Target, a macro domain-containing protein from rosids: MSLELLMTFYLFPLAIHRAAGPELLEACYKVPEVRPGIRCPTGEARITPGFKLPASHVIHTVGPIYNGDSNPAASLKSAYKNSLGVAKENNIKYIAFPAISCGVFGYPFEEAATVAISTVKEFADDLKEVHFVLFSDDIYNVWLNKAKELLQA

Starting minibinder: VLELELDFDSPYPGVAEARTRSGARITFVRPSMLAESVRRIARELRERGPGREEAERLVAAYEAAPEDPDGELEAALAFLRLQRLLAEARQ

In silico complex, binder last:
Amino acid sequence: MSLELLMTFYLFPLAIHRAAGPELLEACYKVPEVRPGIRCPTGEARITPGFKLPASHVIHTVGPIYNGDSNPAASLKSAYKNSLGVAKENNIKYIAFPAISCGVFGYPFEEAATVAISTVKEFADDLKEVHFVLFSDDIYNVWLNKAKELLQA
Amino acid sequence: VLELELDFDSPYPGVAEARTRSGARITFVRPSMLAESVRRIARELRERGPGREEAERLVAAYEAAPEDPDGELEAALAFLRLQRLLAEARQ
């Protein structure tokens, strides 16, 4: 069982860190910096154990801030693709994603769903289960409607 | 060509499912709709025996998860693990 975590350490990880225990933060600090203050650039992904979470691993990725990224669709696709690549490298077949960048990072729900669903389709043969976890009724309905469009084609 | 099946009438409110041609499952989960499903799974696991203690911890984790995007992810993980325990117990 696998878990995906959005890398904005500031707002979203707090509940995950509380649930996983202090070892998760310690493991995050062991991820090498690629430059001062940056362990995971936008669109990249890193992996740690899940510790006390009901998932064996956490894949940490950083999606774009929609209005601050020069090409947010490419960055969002990279976040999903690199997370799936890390999962494959670690023989992870069951993965759950949040709606990356759709919270305070402001990514429009329909555009994000298009990127997420189409990217997961590219990796379908490598996986057994992919779960999209949708944090509001609005985003849930939007992602279902997009899934119907993309998966009926 | 990707062949997919969507099931919007799944046995769990707030879960919709598609399957790829290779048999992979792609699901869409709204965790706030799962409270009764979580309790129902836990009840069945209690009656079957295996995994009861883990199921009780997972129900507690689901119920303690905050109502924000990070907590929704935590709640979803608890639900997905409960589903797996139930599938194992039914075998």

The site centres on target strand E129 to L134, which pairs with the binder's third strand. On one side lie target helices bearing V120, L144 and L151; on the other, the binder's third helix covers target I16, P54 and P98. All structures and binding effects here are computed, not measured.

Substitutions always refer to the binder. Each candidate is built on and compared with the baseline, the best design so far.

## Candidate 1

What follows from L2M, R30E, R81L and R84A?

Prediction: Computed binding goes down sharply. Loop residue R30 loses its salt bridge to target D137, and glutamate puts like charges together. In the third helix, A84 gives up the bridge to target E129, and L81 leaves target P54. The pose shifts. Lost charge pairing is a plausible cause, though no substitution is isolated.

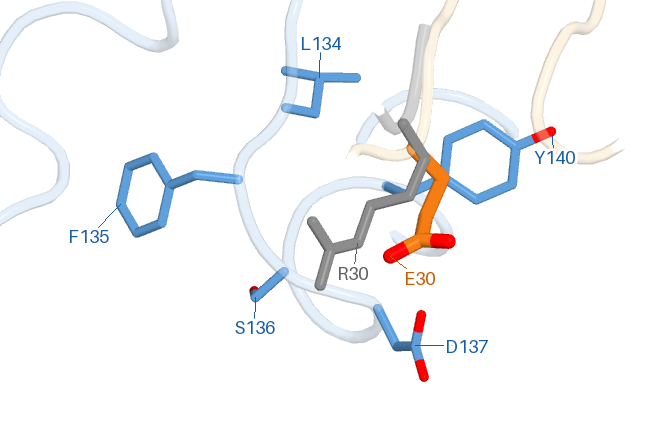
R30E near target D137 and Y140, with the old side chain gray, the new one orange and target residues blue. Only one of the repeated predictions is pictured each time, with dashes for its possible hydrogen bonds; the text follows the consensus of the predictions, so the two can differ.

## Candidate 2

How do V1Q and A24N fare?

Prediction: The pair is expected to enhance affinity. At the start of the third strand, alanine only packs against target K128; asparagine's amide adds hydrogen bonds to the backbone of target A124 and L127. Position 1 has no steady contact either way, so N24 seems the likelier contributor. Both enter the baseline.

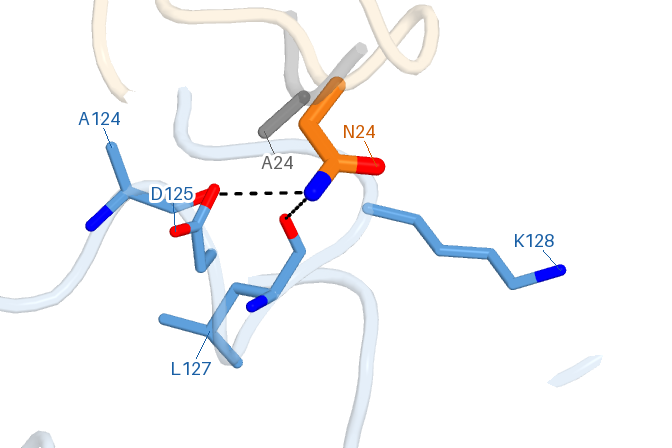
A24N beside target A124, D125, L127 and K128.

## Candidate 3

What about Q1V, N24R, L73P and L77A?

Prediction: Predicted affinity decreases greatly. R24 keeps asparagine's hydrogen bonds, and A77 still touches target P54. Position 73, however, trades target I16, P98 and V133 for M7. Proline lacks a backbone NH and may distort the third helix, making it the main suspect.

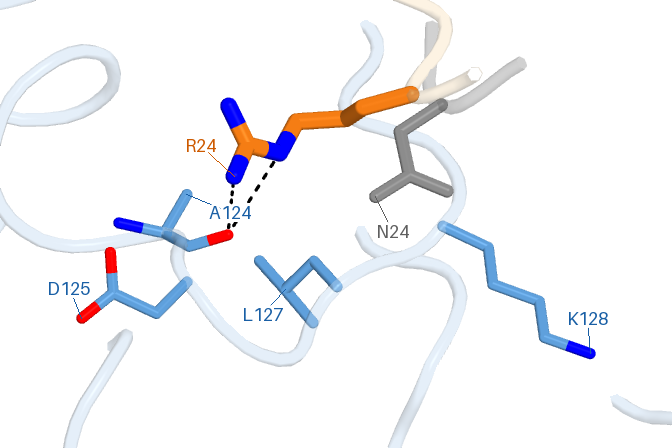
N24R with target A124, D125, L127 and K128.

## Candidate 4

Where do N24A, E63R, L73I and L77A lead?

Prediction: This candidate is less likely to bind, by the model. A24 forfeits the hydrogen bonds to target backbone, which may explain the decline. I73 retains leucine's partners and adds target M7 and F97, so broader contact is no guarantee. R63 makes no lasting contact.

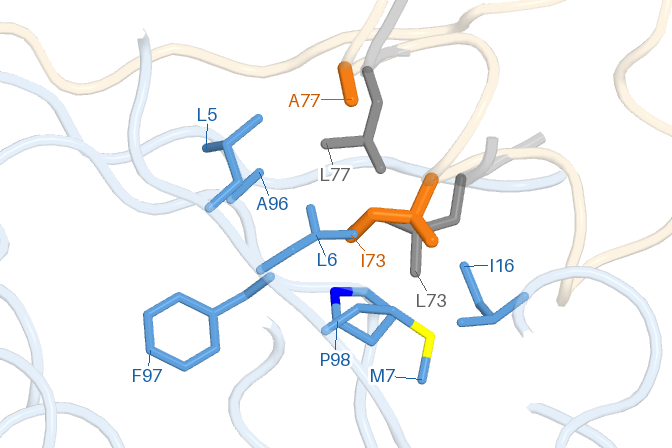
L73I and L77A near target M7, I16, F97 and P98.

## Candidate 5

What do L2W and M33R do?

Prediction: Computed binding stays about level. Near the N terminus, leucine grazes target D125, whereas tryptophan rests on target A124. In the first helix, arginine bridges to target D137, which methionine does not reach. These exposed-looking contacts may be worth little, and neither substitution is kept.

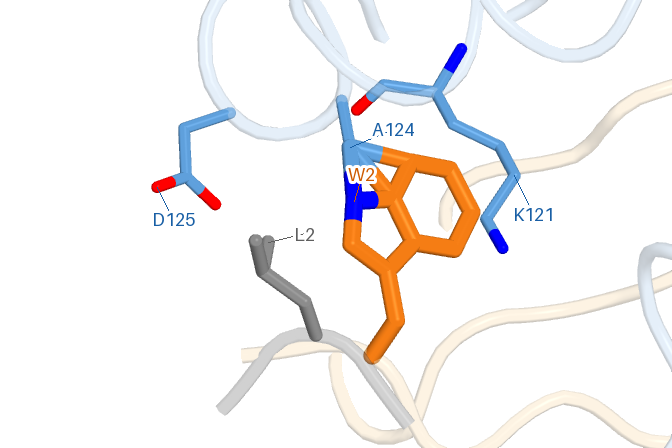
L2W near target K121, A124 and D125.

## Candidate 6

How does the binder take Q1L, F28N, V29M and E74R?

Prediction: The set is expected to reduce affinity. From the third strand, F28 fills a hydrophobic pocket including target I117, F132, L144 and A147. Small, polar asparagine loses these partners, probably a cost that its hydrogen bond to the target W143 backbone cannot repay. M29 preserves strand pairing, while R74 leaves target A19.

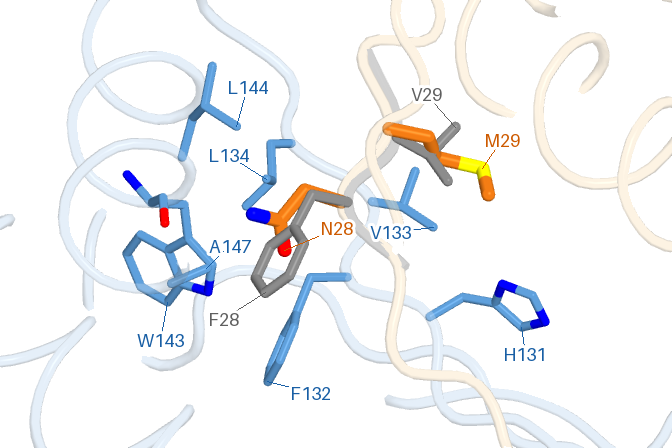
F28N and V29M among target F132, V133, L134 and W143.

## Candidate 7

What comes of L2W, L4F, L73M and E74V?

Prediction: Predicted affinity increases, and all four join the baseline. W2 now nestles against target V120, A124, L127 and V130, while F4 keeps leucine's contact with target L151. Flexible M73 reaches target A96 and F97, and V74 replaces a charge with a nonpolar group against target I16 and A19. Better hydrophobic packing is a reasonable inference, but L2W brings no gain in candidate 5, so context may matter.

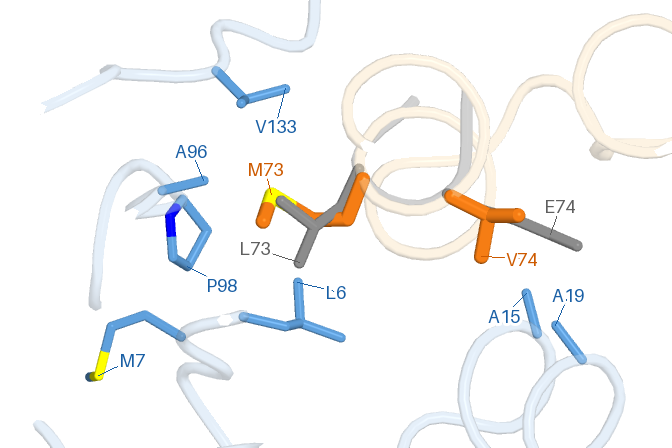
L73M and E74V near target A19, A96, P98 and V133.

## Candidate 8

What happens with M33R and M73L?

Prediction: Little changes in computed binding. R33 again pairs with target D137. L73 holds target P98 and V133 but lets go of A96 and F97. Either both effects are small or they cancel; the baseline stands.

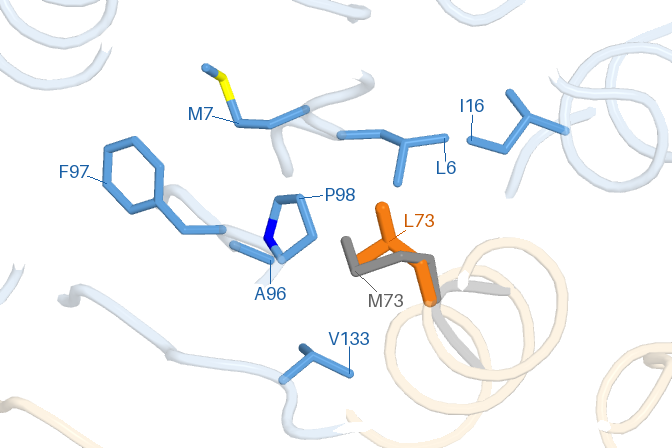
M73L beside target A96, F97, P98 and V133.

## Candidate 9

And M73L together with A87R?

Prediction: Predicted affinity is essentially unchanged. Leucine again covers target P98 and V133, here with L5 and I16. Farther along the helix, arginine reaches target E129, which alanine does not. Position 73 appears to accept leucine or methionine, and another salt bridge offers no evident benefit. Neither substitution is retained.

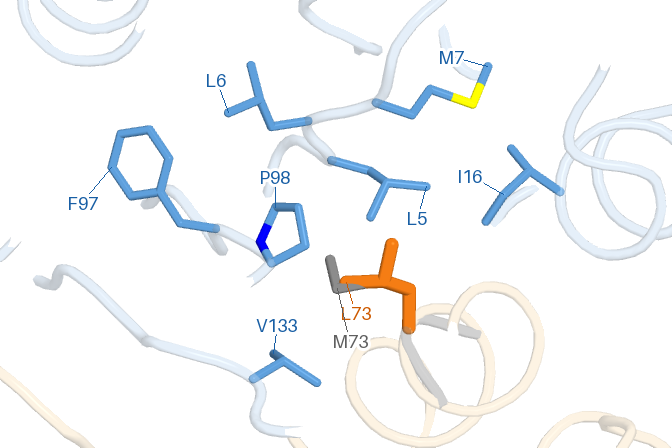
M73L among target L5, I16, P98 and V133.

## Candidate 10

What is the effect of R25W, D70R, L77I and L80V?

Prediction: Computed binding goes down. W25 maintains the strand's backbone bonds but cannot form arginine's salt bridge with target E129. R70 exchanges target A15 for F9, and binder V74 loses target I16 and A19. I77 and V80 keep their predecessors' partners. The missing bridge or the altered helix packing could be responsible.

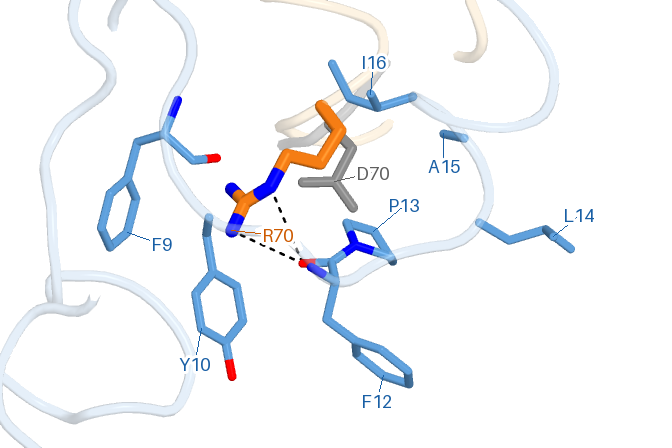
D70R near target F9, P13, A15 and I16.

## Candidate 11

How do F4K, L58E, L77I and L80K compare?

Prediction: By the model, this binder is less likely to bind. K4 abandons target L151, E58 in the second helix only brushes target P54, and I77 loses target A55. K80 gains a bridge to target E129, but replacing hydrophobic side chains with charges apparently costs more.

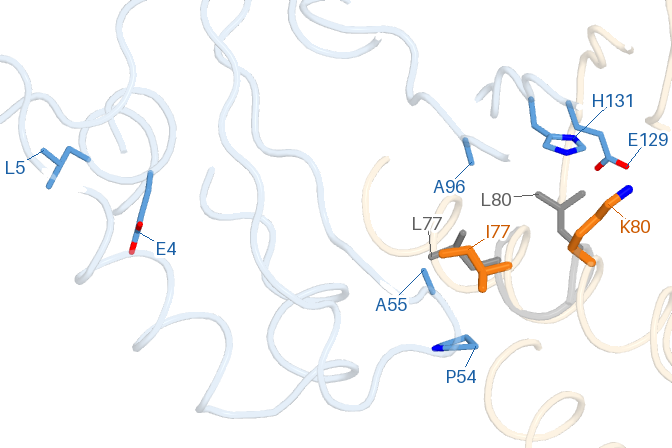
L77I and L80K near target P54, A55, E129 and H131.

## Candidate 12

What results from L6E and L77A?

Prediction: Expected affinity holds roughly steady, so the baseline remains. Loop residue 6 leaves target L151 but still meets Q152. A77 keeps target P54 and swaps A55 for L5. Neither leucine seems essential, which suggests that L77A is not the main problem in candidates 3 and 4.

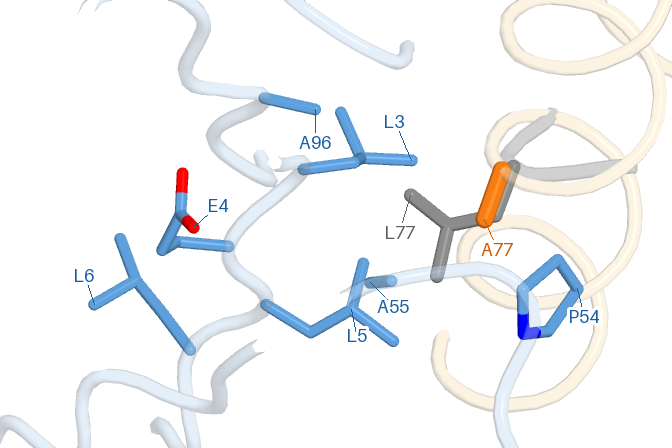
L77A near target L5, P54 and A55.

## Candidate 13

What do R30S, E47R, M73P and L77A bring?

Prediction: A large decrease in predicted affinity follows. S30 still touches target Y140 but loses the bridge to D137 and the hydrogen bond to the F135 backbone. P73 vacates the target patch from A96 to P98, along with V133. R47 stays off the interface. Both R30S and M73P echo earlier setbacks, and their shares cannot be separated.

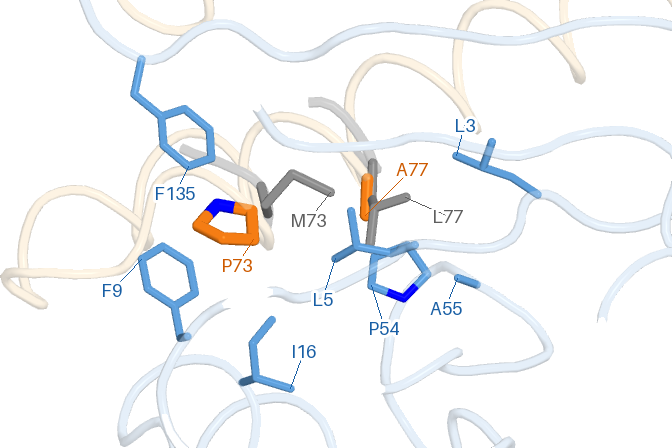
M73P and L77A near target L5, P54 and F135.

## Candidate 14

How about P31R, M73F, L77K and A78G?

Prediction: Computed binding goes down steeply. At the start of the first helix, proline sits on target V133; arginine merely skims L134. Yet F73 retains methionine's partners, and K77 gains a bridge to target E4. Contacts alone hardly explain so large a fall. Crowding by phenylalanine, or a helix loosened by glycine, might contribute.

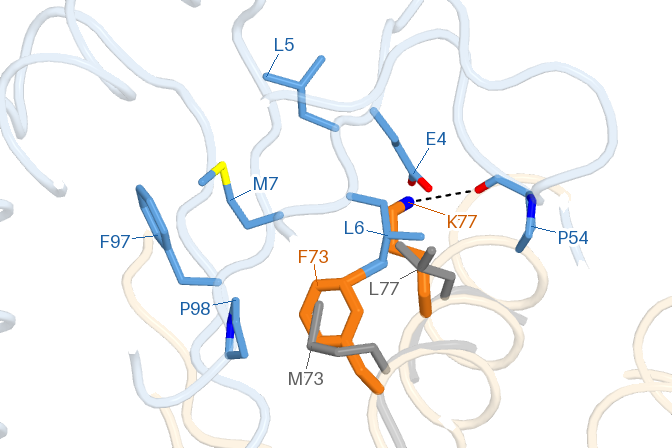
M73F and L77K near target E4, P54, F97 and P98.

## Candidate 15

What do L6D, F8K, T20L and M33R produce?

Prediction: Together they are expected to enhance affinity, and all are kept. D6 trades packing on target L151 and Q152 for a salt bridge to K148. K8 gives up phenylalanine's contacts with target L144, A147 and K148, while binder F4 moves onto K148 and Q152, and W2 onto L151. L20 lightly touches target A124 and D125, and R33 bridges to D137. Since M33R brings no net gain earlier, the rearranged N-terminal segment may matter more, though nothing isolates it.

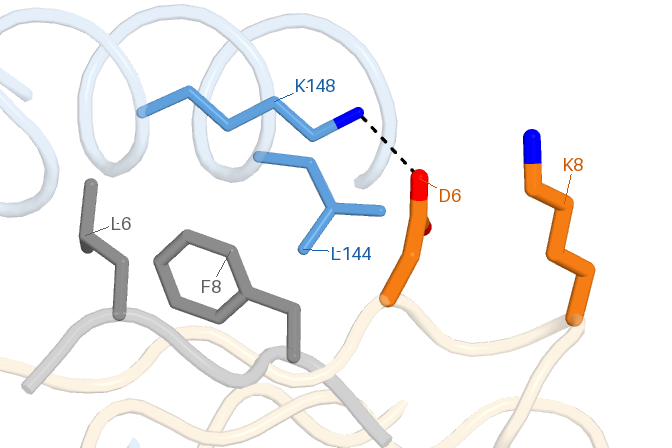
L6D and F8K near target L144 and K148, with the old binder laid onto the new pose.

## What the target wants

Candidate 15 is the best overall, with a confidently modelled interface and predicted binding far above the start.

Final sequence: QWEFEDDKDSPYPGVAEARLRSGNRITFVRPSRLAESVRRIARELRERGPGREEAERLVAAYEAAPEDPDGEMVAALAFLRLQRLLAEARQ

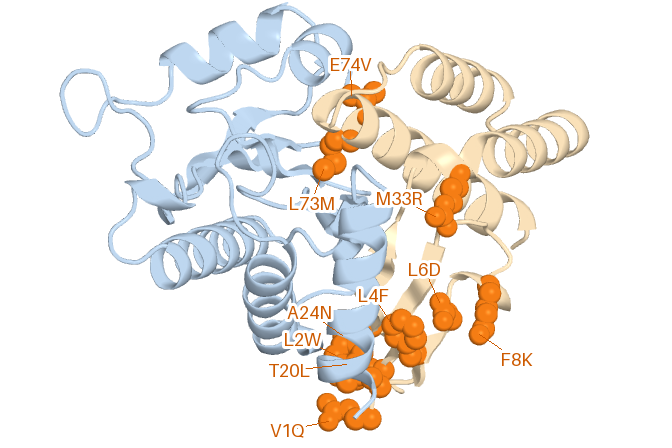
The final complex, with the target pale blue, the binder pale orange and side chains that differ from the start as orange spheres.

The predictions favor a strand, binder positions 25 to 29, paired with target K128 to L134, with a large hydrophobe such as F28 filling the adjacent pocket. They favor binder N24 bonding to target backbone, and binder R25, R30 and R84 facing the target's acidic E129 and D137.

On the binder's third helix, they favor methionine or leucine at 73 and nonpolar V74 over target I16 and A19, while 77 tolerates alanine. Near the N terminus, the preferred combination is aromatic W2 and F4, with D6 facing target K148.

Judging from grouped substitutions, the changes to avoid are proline at 73, a small polar residue at 28, loss of R30, and charges replacing the packing residues at 4, 31 and 58. An extra salt bridge does not by itself ensure higher predicted affinity.